User: How can a binder grip a loop whose oily side chains and polar backbone are flanked by charges of both signs? That is the problem posed by this site on a DUF2541 family protein.

Target: MHLKRAAVLVGALGLAALAAQPSFARDRGPDHWEQLGCQKVGFLVDRDVIRVGRRDGKFSAIRLEVSGNTVFMNDLRVVYGNGAPDDIAVRSEIRDGGQTRALDLKGRGERVIDRIEMTYRAKPNFKGSAKVCVMGLT

Starting nanobody: QVQLQESGGGLVQAGGSLRLSCAASGSTFSIKEMGWYRQAPGKEREFVAAINRDGSTLYADSVKGRFTISRDNAKNTVYLQMNSLKPEDTAVYYCAVINRYDDGKDYWGQGTQVTVSS

Computed backbone of the complex, before any changes:
Amino acid sequence: MHLKRAAVLVGALGLAALAAQPSFARDRGPDHWEQLGCQKVGFLVDRDVIRVGRRDGKFSAIRLEVSGNTVFMNDLRVVYGNGAPDDIAVRSEIRDGGQTRALDLKGRGERVIDRIEMTYRAKPNFKGSAKVCVMGLT
Amino acid sequence: QVQLQESGGGLVQAGGSLRLSCAASGSTFSIKEMGWYRQAPGKEREFVAAINRDGSTLYADSVKGRFTISRDNAKNTVYLQMNSLKPEDTAVYYCAVINRYDDGKDYWGQGTQVTVSS
Repeated sequence: MHLKRAAVLVGALGLAALAAQPSFARDRGPDHWEQLGCQKVGFLVDRDVIRVGRRDGKFSAIRLEVSGNTVFMNDLRVVYGNGAPDDIAVRSEIRDGGQTRALDLKGRGERVIDRIEMTYRAKPNFKGSAKVCVMGLT
Repeated sequence: QVQLQESGGGLVQAGGSLRLSCAASGSTFSIKEMGWYRQAPGKEREFVAAINRDGSTLYADSVKGRFTISRDNAKNTVYLQMNSLKPEDTAVYYCAVINRYDDGKDYWGQGTQVTVSS
């Protein structure tokens, strides 16, 4: 007597709902990015400062935008209006035409930025120097 | 504004040497980096060497060990000592300057011809 028990396992496909995580940037209506300043980037490592100051308002995040050539970031530091520093981790390589994601600033809500300090270089190729612009999210 | 005056190009036999000079004038206080590029006929312009104000240098792999960049900050002049020249070094050599405060503007010389014969 050949009784084969075929166990048919009907697996329920559990759809794990990916809960949309709220954006780390605070919602103040449509995203508004303001240019805080731009700097030229040569082939040798150099340190540059973008002064922002209190008159430009408060920001919840920054973003770097790169043009002209690829940039290698060694260091990114935000100094807040109260003098407190914030060393922000960022990818070392930002390609020509590329940008970082929104880089959240420390604390809850928006902060006054005094200045942004960057140490970086451009890729040594025929494209020449790069430009880095820093954008602030209000 | 920065104005650049290049000199020192010419014809040389393979294995020979040349020294290029580039003098900058005008608004030179804010120059952060000076360098040399070259363009051979039918090719794209390529990086050769750069030097910043503190004397740090960078070279293209094709010229390392043969070319030396140097800078006289008092004269706002950059030099390129080219030794052990090869026919593949034949190109127009351009001086370039990156100014810290200009809106992305690089300054270029008119170029000086270097021809290396076999």

Reply: It has to cover the hydrophobic groups while offering partners to the polar ones it buries. Here, target Phe43 and Leu44 lie in the loop, with Lys40, Asp46 and Asp48 on the adjoining strands and another loop spanning Pro124 to Ser129. All structures and binding outcomes here are computed predictions, not measurements. Numbering is sequential along each chain, without an antibody scheme.

User: In the first round, does glutamate 33 to glutamine weaken or strengthen the binder's grip?

Reply: It weakens the predicted grip. Glu33, in CDR1, rests against target Gly42, Phe43 and Leu44 and hydrogen-bonds to the backbone of the latter two. The glutamine variant cannot be placed reliably, suggesting that this backbone prefers a charged acceptor to a neutral amide. Glutamate stays.

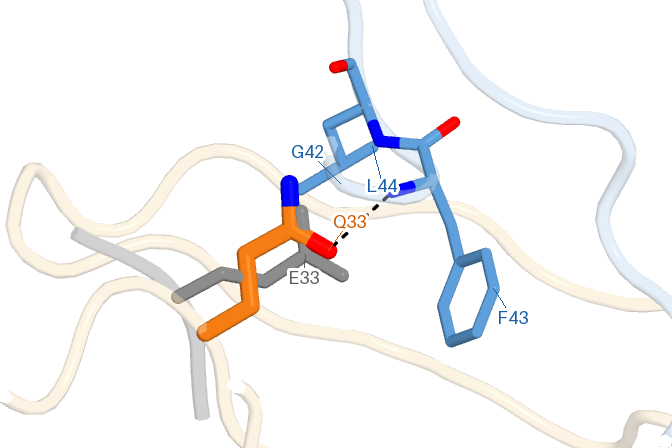
Glutamate 33 (gray) to glutamine (orange), beside target Gly42, Phe43 and Leu44 (blue). Only one of the repeated predictions is pictured each time, with dashes for its possible hydrogen bonds; some don't hold up in repeat predictions, and the text doesn't count them.

User: Tell me what isoleucine 51 to valine does to affinity.

Reply: It leaves predicted affinity about unchanged. Either CDR2 residue only grazes target Leu44, so the missing carbon probably matters little. The starting design is kept.

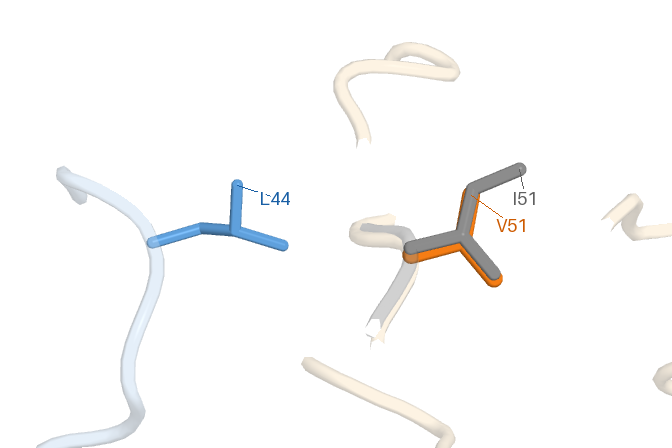
Isoleucine 51 to valine, near target Leu44.

User: Is the binder improved by asparagine 52 to leucine with leucine 58 to phenylalanine?

Reply: It appears not; predicted binding worsens greatly. In CDR2, Asn52 meets target Leu44, while Leu58 nestles against target Phe43, Leu44 and Pro124. The variant has no dependable placement. The ring may crowd that patch, but neither substitution can be blamed alone, and both are dropped.

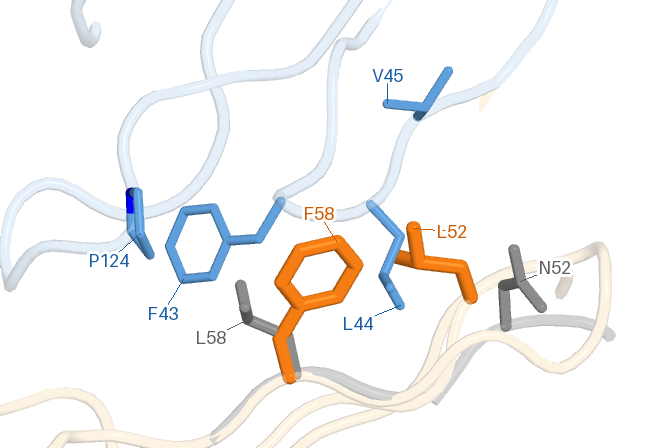
Asparagine 52 to leucine and leucine 58 to phenylalanine, overlaid on the earlier pose with target Phe43, Leu44, Val45 and Pro124.

User: Is the arginine 100 to serine variant worth pursuing?

Reply: Yes, it is predicted to bind better and becomes the best design so far. This CDR3 arginine only brushes target Gln39, and serine makes no lasting contact, so the benefit seems indirect. Binder Ile98 gains contact with target Phe43, and binder Asn99 hydrogen-bonds to the backbone of target Lys40. Meanwhile, binder Lys32 loses its bond to that backbone and its salt bridge to target Asp48, and binder Asp106 its bridge to target Lys40.

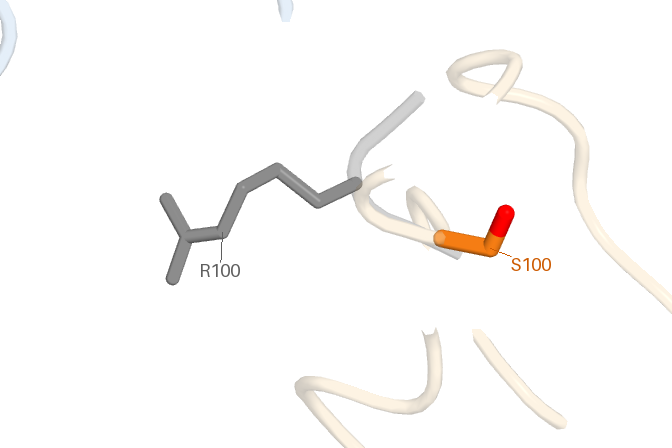
Arginine 100 to serine, with the old binder overlaid on the new pose.

User: Is asparagine 52 to aspartate with lysine 105 to tyrosine an upgrade over the best design so far?

Reply: No, it is a predicted downgrade and is set aside. Position 52 remains marginal, near target Leu44. Tyr105, in CDR3, turns a faint contact with target Lys40 into a hydrogen bond through its own backbone, but binder Asn99 lets go of target Lys40 and Val41. That loss may outweigh the gain.

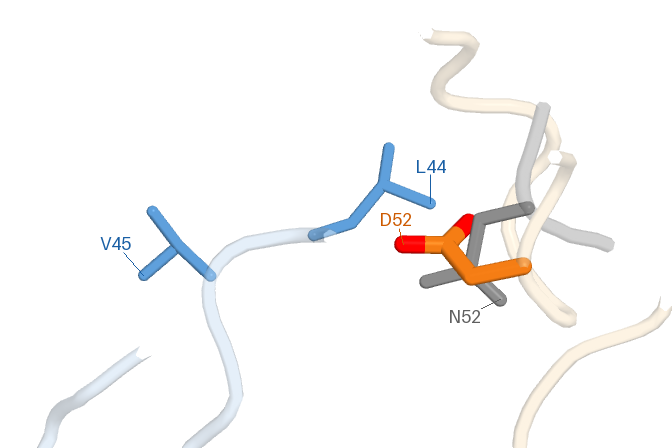
Asparagine 52 to aspartate, near target Leu44 and Val45.

User: Does alanine 50 to tyrosine with asparagine 99 to alanine strengthen or weaken the complex?

Reply: It weakens the modelled complex, so neither is kept. The binder shifts, and Tyr50 in CDR2 reaches target Phe43 while framework Phe47 leaves it. Ala99 gives up asparagine's hydrogen bond and its close fit against target Lys40, Val41 and Ser129. Either substitution could be responsible.

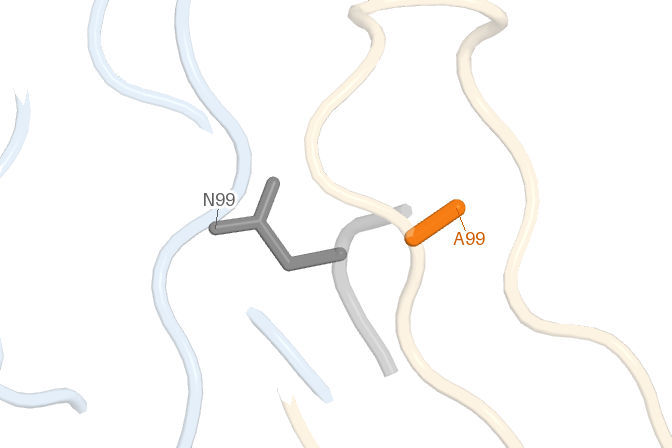
Asparagine 99 to alanine, with the old binder overlaid on the new pose.

User: Does asparagine 52 to serine with isoleucine 98 to leucine loosen or tighten the grip?

Reply: It tightens the predicted grip, and both carry forward. Ser52 settles against target Leu44, which asparagine by now only skims. Leu98 keeps target Phe43 but loses Ser129. Salt bridges return between binder Lys32 and target Asp48, and binder Asp106 and target Lys40, while binder Asn99 moves its hydrogen bond to target Asp46. Better charge pairing may explain the gain.

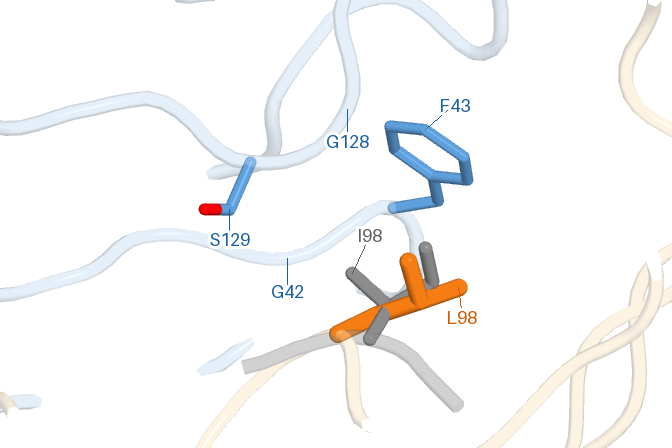
Isoleucine 98 to leucine, with target Gly42, Phe43, Gly128 and Ser129.

User: Tell me what serine 52 to glycine does to affinity.

Reply: Computed affinity stays about the same. Contact with target Leu44 fades and binder Asn99 loses its bond to target Asp46, suggesting that neither is essential. Serine remains.

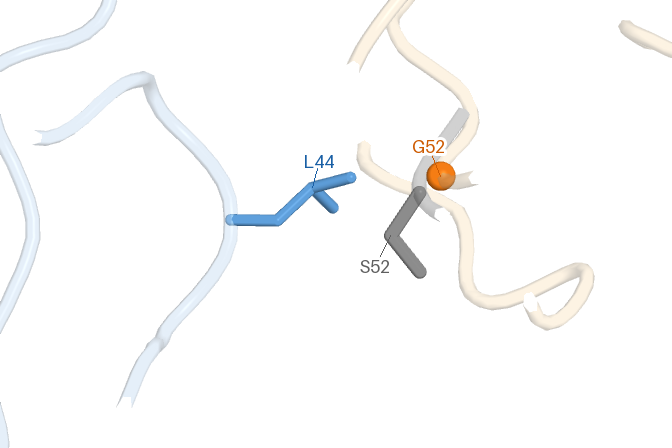
Serine 52 to glycine, beside target Leu44.

User: Is the binder improved by serine 56 to arginine?

Reply: It appears so in the predictions, and arginine is adopted. The CDR2 serine hardly reaches target Leu44, whereas arginine hydrogen-bonds to the backbone of target Val45. Its length plausibly brings a donor within range of a carbonyl, outweighing the loss of binder Gly104's bond to target Lys40.

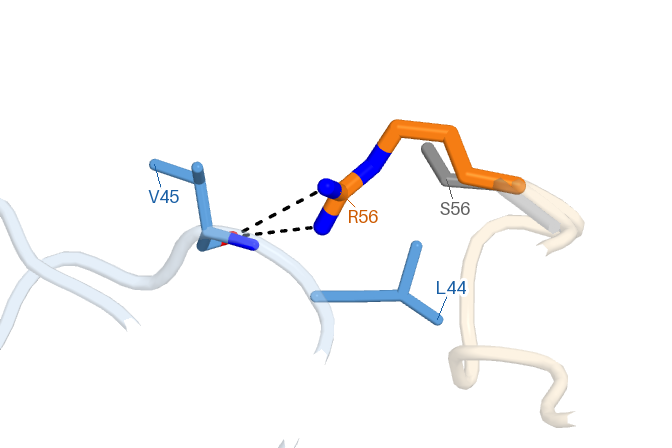
Serine 56 to arginine, with target Leu44 and Val45.

User: Is alanine 50 to proline with aspartate 102 to phenylalanine worth pursuing?

Reply: No, it is expected to bind worse, and both are discarded. Pro50 presses on target Phe43 and Leu44, where alanine makes little contact, but binder Leu58 loses both. Framework Tyr37 also loses its bond to the backbone of target Asn125. In CDR3, Asp102 grazes target Lys40, while phenylalanine finds no stable partner. The new packing may simply displace better packing.

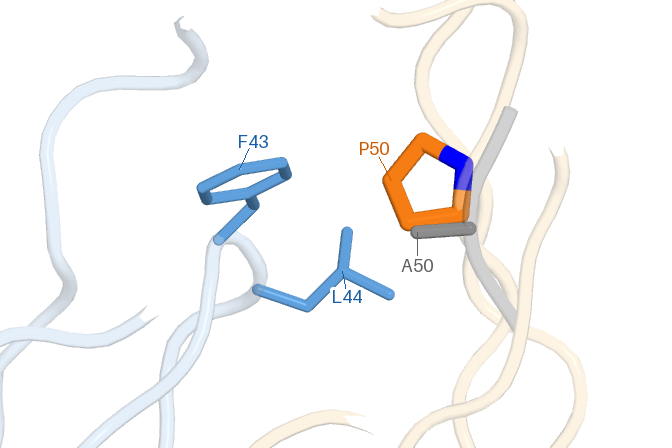
Alanine 50 to proline, with target Phe43 and Leu44.

User: Is changing serine 100 back to arginine an upgrade?

Reply: No, it is a predicted sideways move, so serine stays. Serine lightly touches target Lys40, and arginine holds nothing steadily. Binder Gly104 replaces binder Lys105 in bonding to that target lysine. Serine's earlier advantage apparently depends on the surrounding sequence.

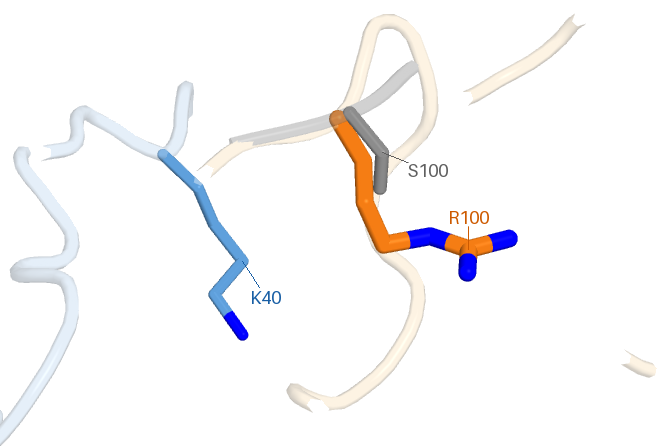
Serine 100 to arginine, near target Lys40.

User: Does leucine 98 to isoleucine with aspartate 106 to glycine strengthen or weaken the complex?

Reply: It strengthens the modelled complex, and both are kept. Ile98 retains target Phe43 and adds a backbone-to-backbone hydrogen bond with target Ser129. Gly106 surrenders aspartate's bonds to that serine and its salt bridge with target Lys40, but the backbones of binder Ser100 and Asp102 now engage the lysine. Glycine may let CDR3 settle differently, though this round does not separate the substitutions.

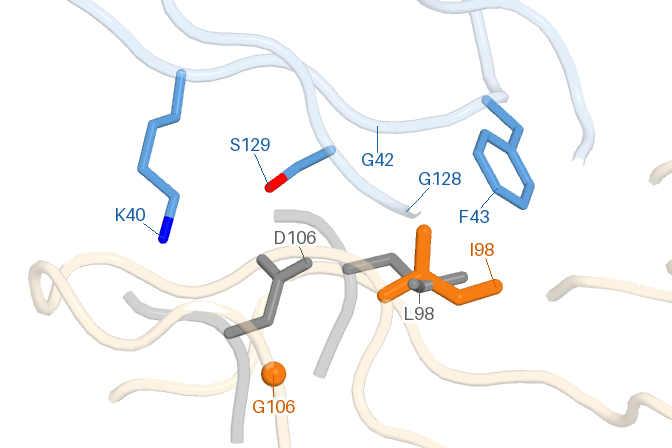
Leucine 98 to isoleucine and aspartate 106 to glycine, with target Lys40, Gly42, Phe43, Gly128 and Ser129.

User: Does threonine 57 to methionine with asparagine 99 to glutamate weaken or strengthen the grip?

Reply: It weakens the predicted grip sharply, and neither survives. Position 57, in CDR2, just skims target Leu44 either way. Glu99 abandons asparagine's seat against target Val41, Gly42 and Ser129, and binder Ser100 and Asp102 release target Lys40. The contacts point toward position 99 without proving it responsible.

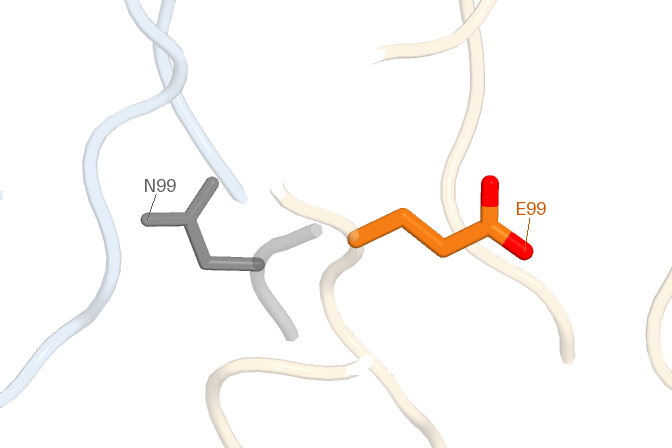
Asparagine 99 to glutamate, with the old binder overlaid on the new pose.

User: Tell me what isoleucine 51 to tyrosine with asparagine 99 to aspartate does to affinity.

Reply: It lowers predicted affinity greatly, so both are dropped. Neither new residue keeps steady contact, leaving asparagine's seat empty, and binder Glu33 no longer lies against target Phe43. Aspartate matches asparagine in size, so its charge or missing amide donor could matter, as could the bulky tyrosine.

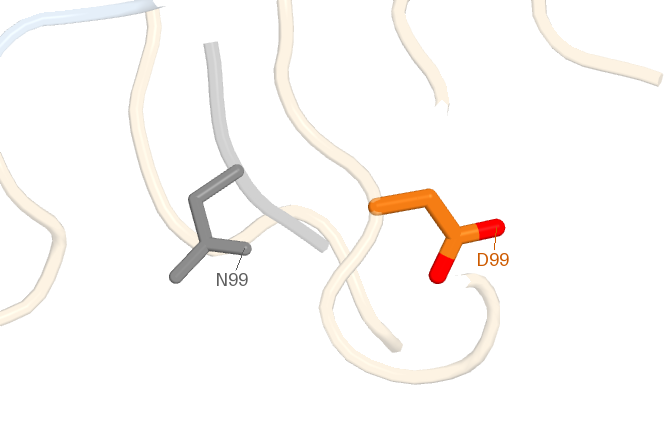
Asparagine 99 to aspartate, with the old binder overlaid on the new pose.

User: Is the binder improved by lysine 32 to tyrosine with asparagine 99 to tyrosine?

Reply: It appears not; predicted binding is far worse, and no trustworthy arrangement emerges. Tyrosine cannot reproduce the CDR1 lysine's salt bridges with target Asp46 and Asp48, and may fit asparagine's seat poorly. Neither substitution is retained.

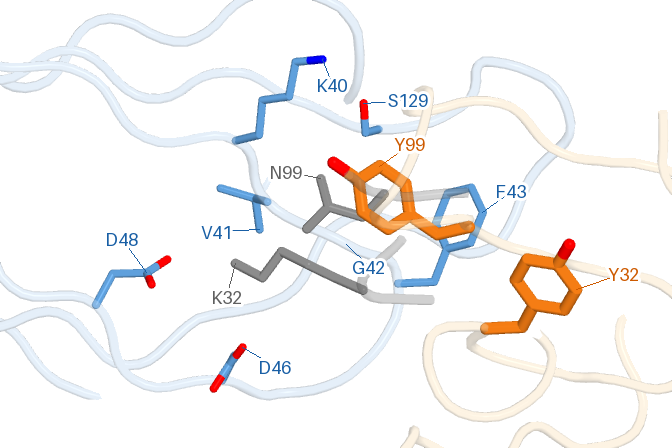
Lysine 32 to tyrosine and asparagine 99 to tyrosine, with target Lys40 through Phe43, Asp46, Asp48 and Ser129.

User: Which design is best overall?

Reply: The one carrying asparagine 52 to serine, serine 56 to arginine, arginine 100 to serine and aspartate 106 to glycine. It is predicted to bind far better than the start, with a confidently modelled interface.

Final nanobody: QVQLQESGGGLVQAGGSLRLSCAASGSTFSIKEMGWYRQAPGKEREFVAAISRDGRTLYADSVKGRFTISRDNAKNTVYLQMNSLKPEDTAVYYCAVINSYDDGKGYWGQGTQVTVSS

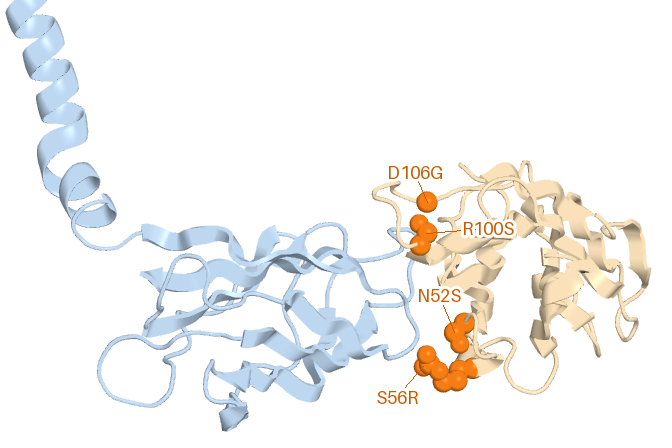
The final complex, with the target pale blue, the binder pale orange and side chains that differ from the start as orange spheres.

User: What does this target want from a binder?

Reply: The predictions favor aromatic and aliphatic cover for target Phe43, Leu44 and Pro124, shared among binder Tyr37, Phe47, Leu58 and Ile98. Around it, they favor a carboxylate at binder position 33 for the target loop's backbone, a lysine at 32 for target Asp46 and Asp48, and a long donor at 56 for the backbone of target Val45. In CDR3, they favor a small neutral amide at 99 and backbone groups that engage target Lys40, with glycine at 106 alongside Ile98.

They argue against neutralizing binder Glu33. More tentatively, since these substitutions come in pairs, they discourage replacing binder Lys32 or Asn99, or enlarging Ala50 or Leu58.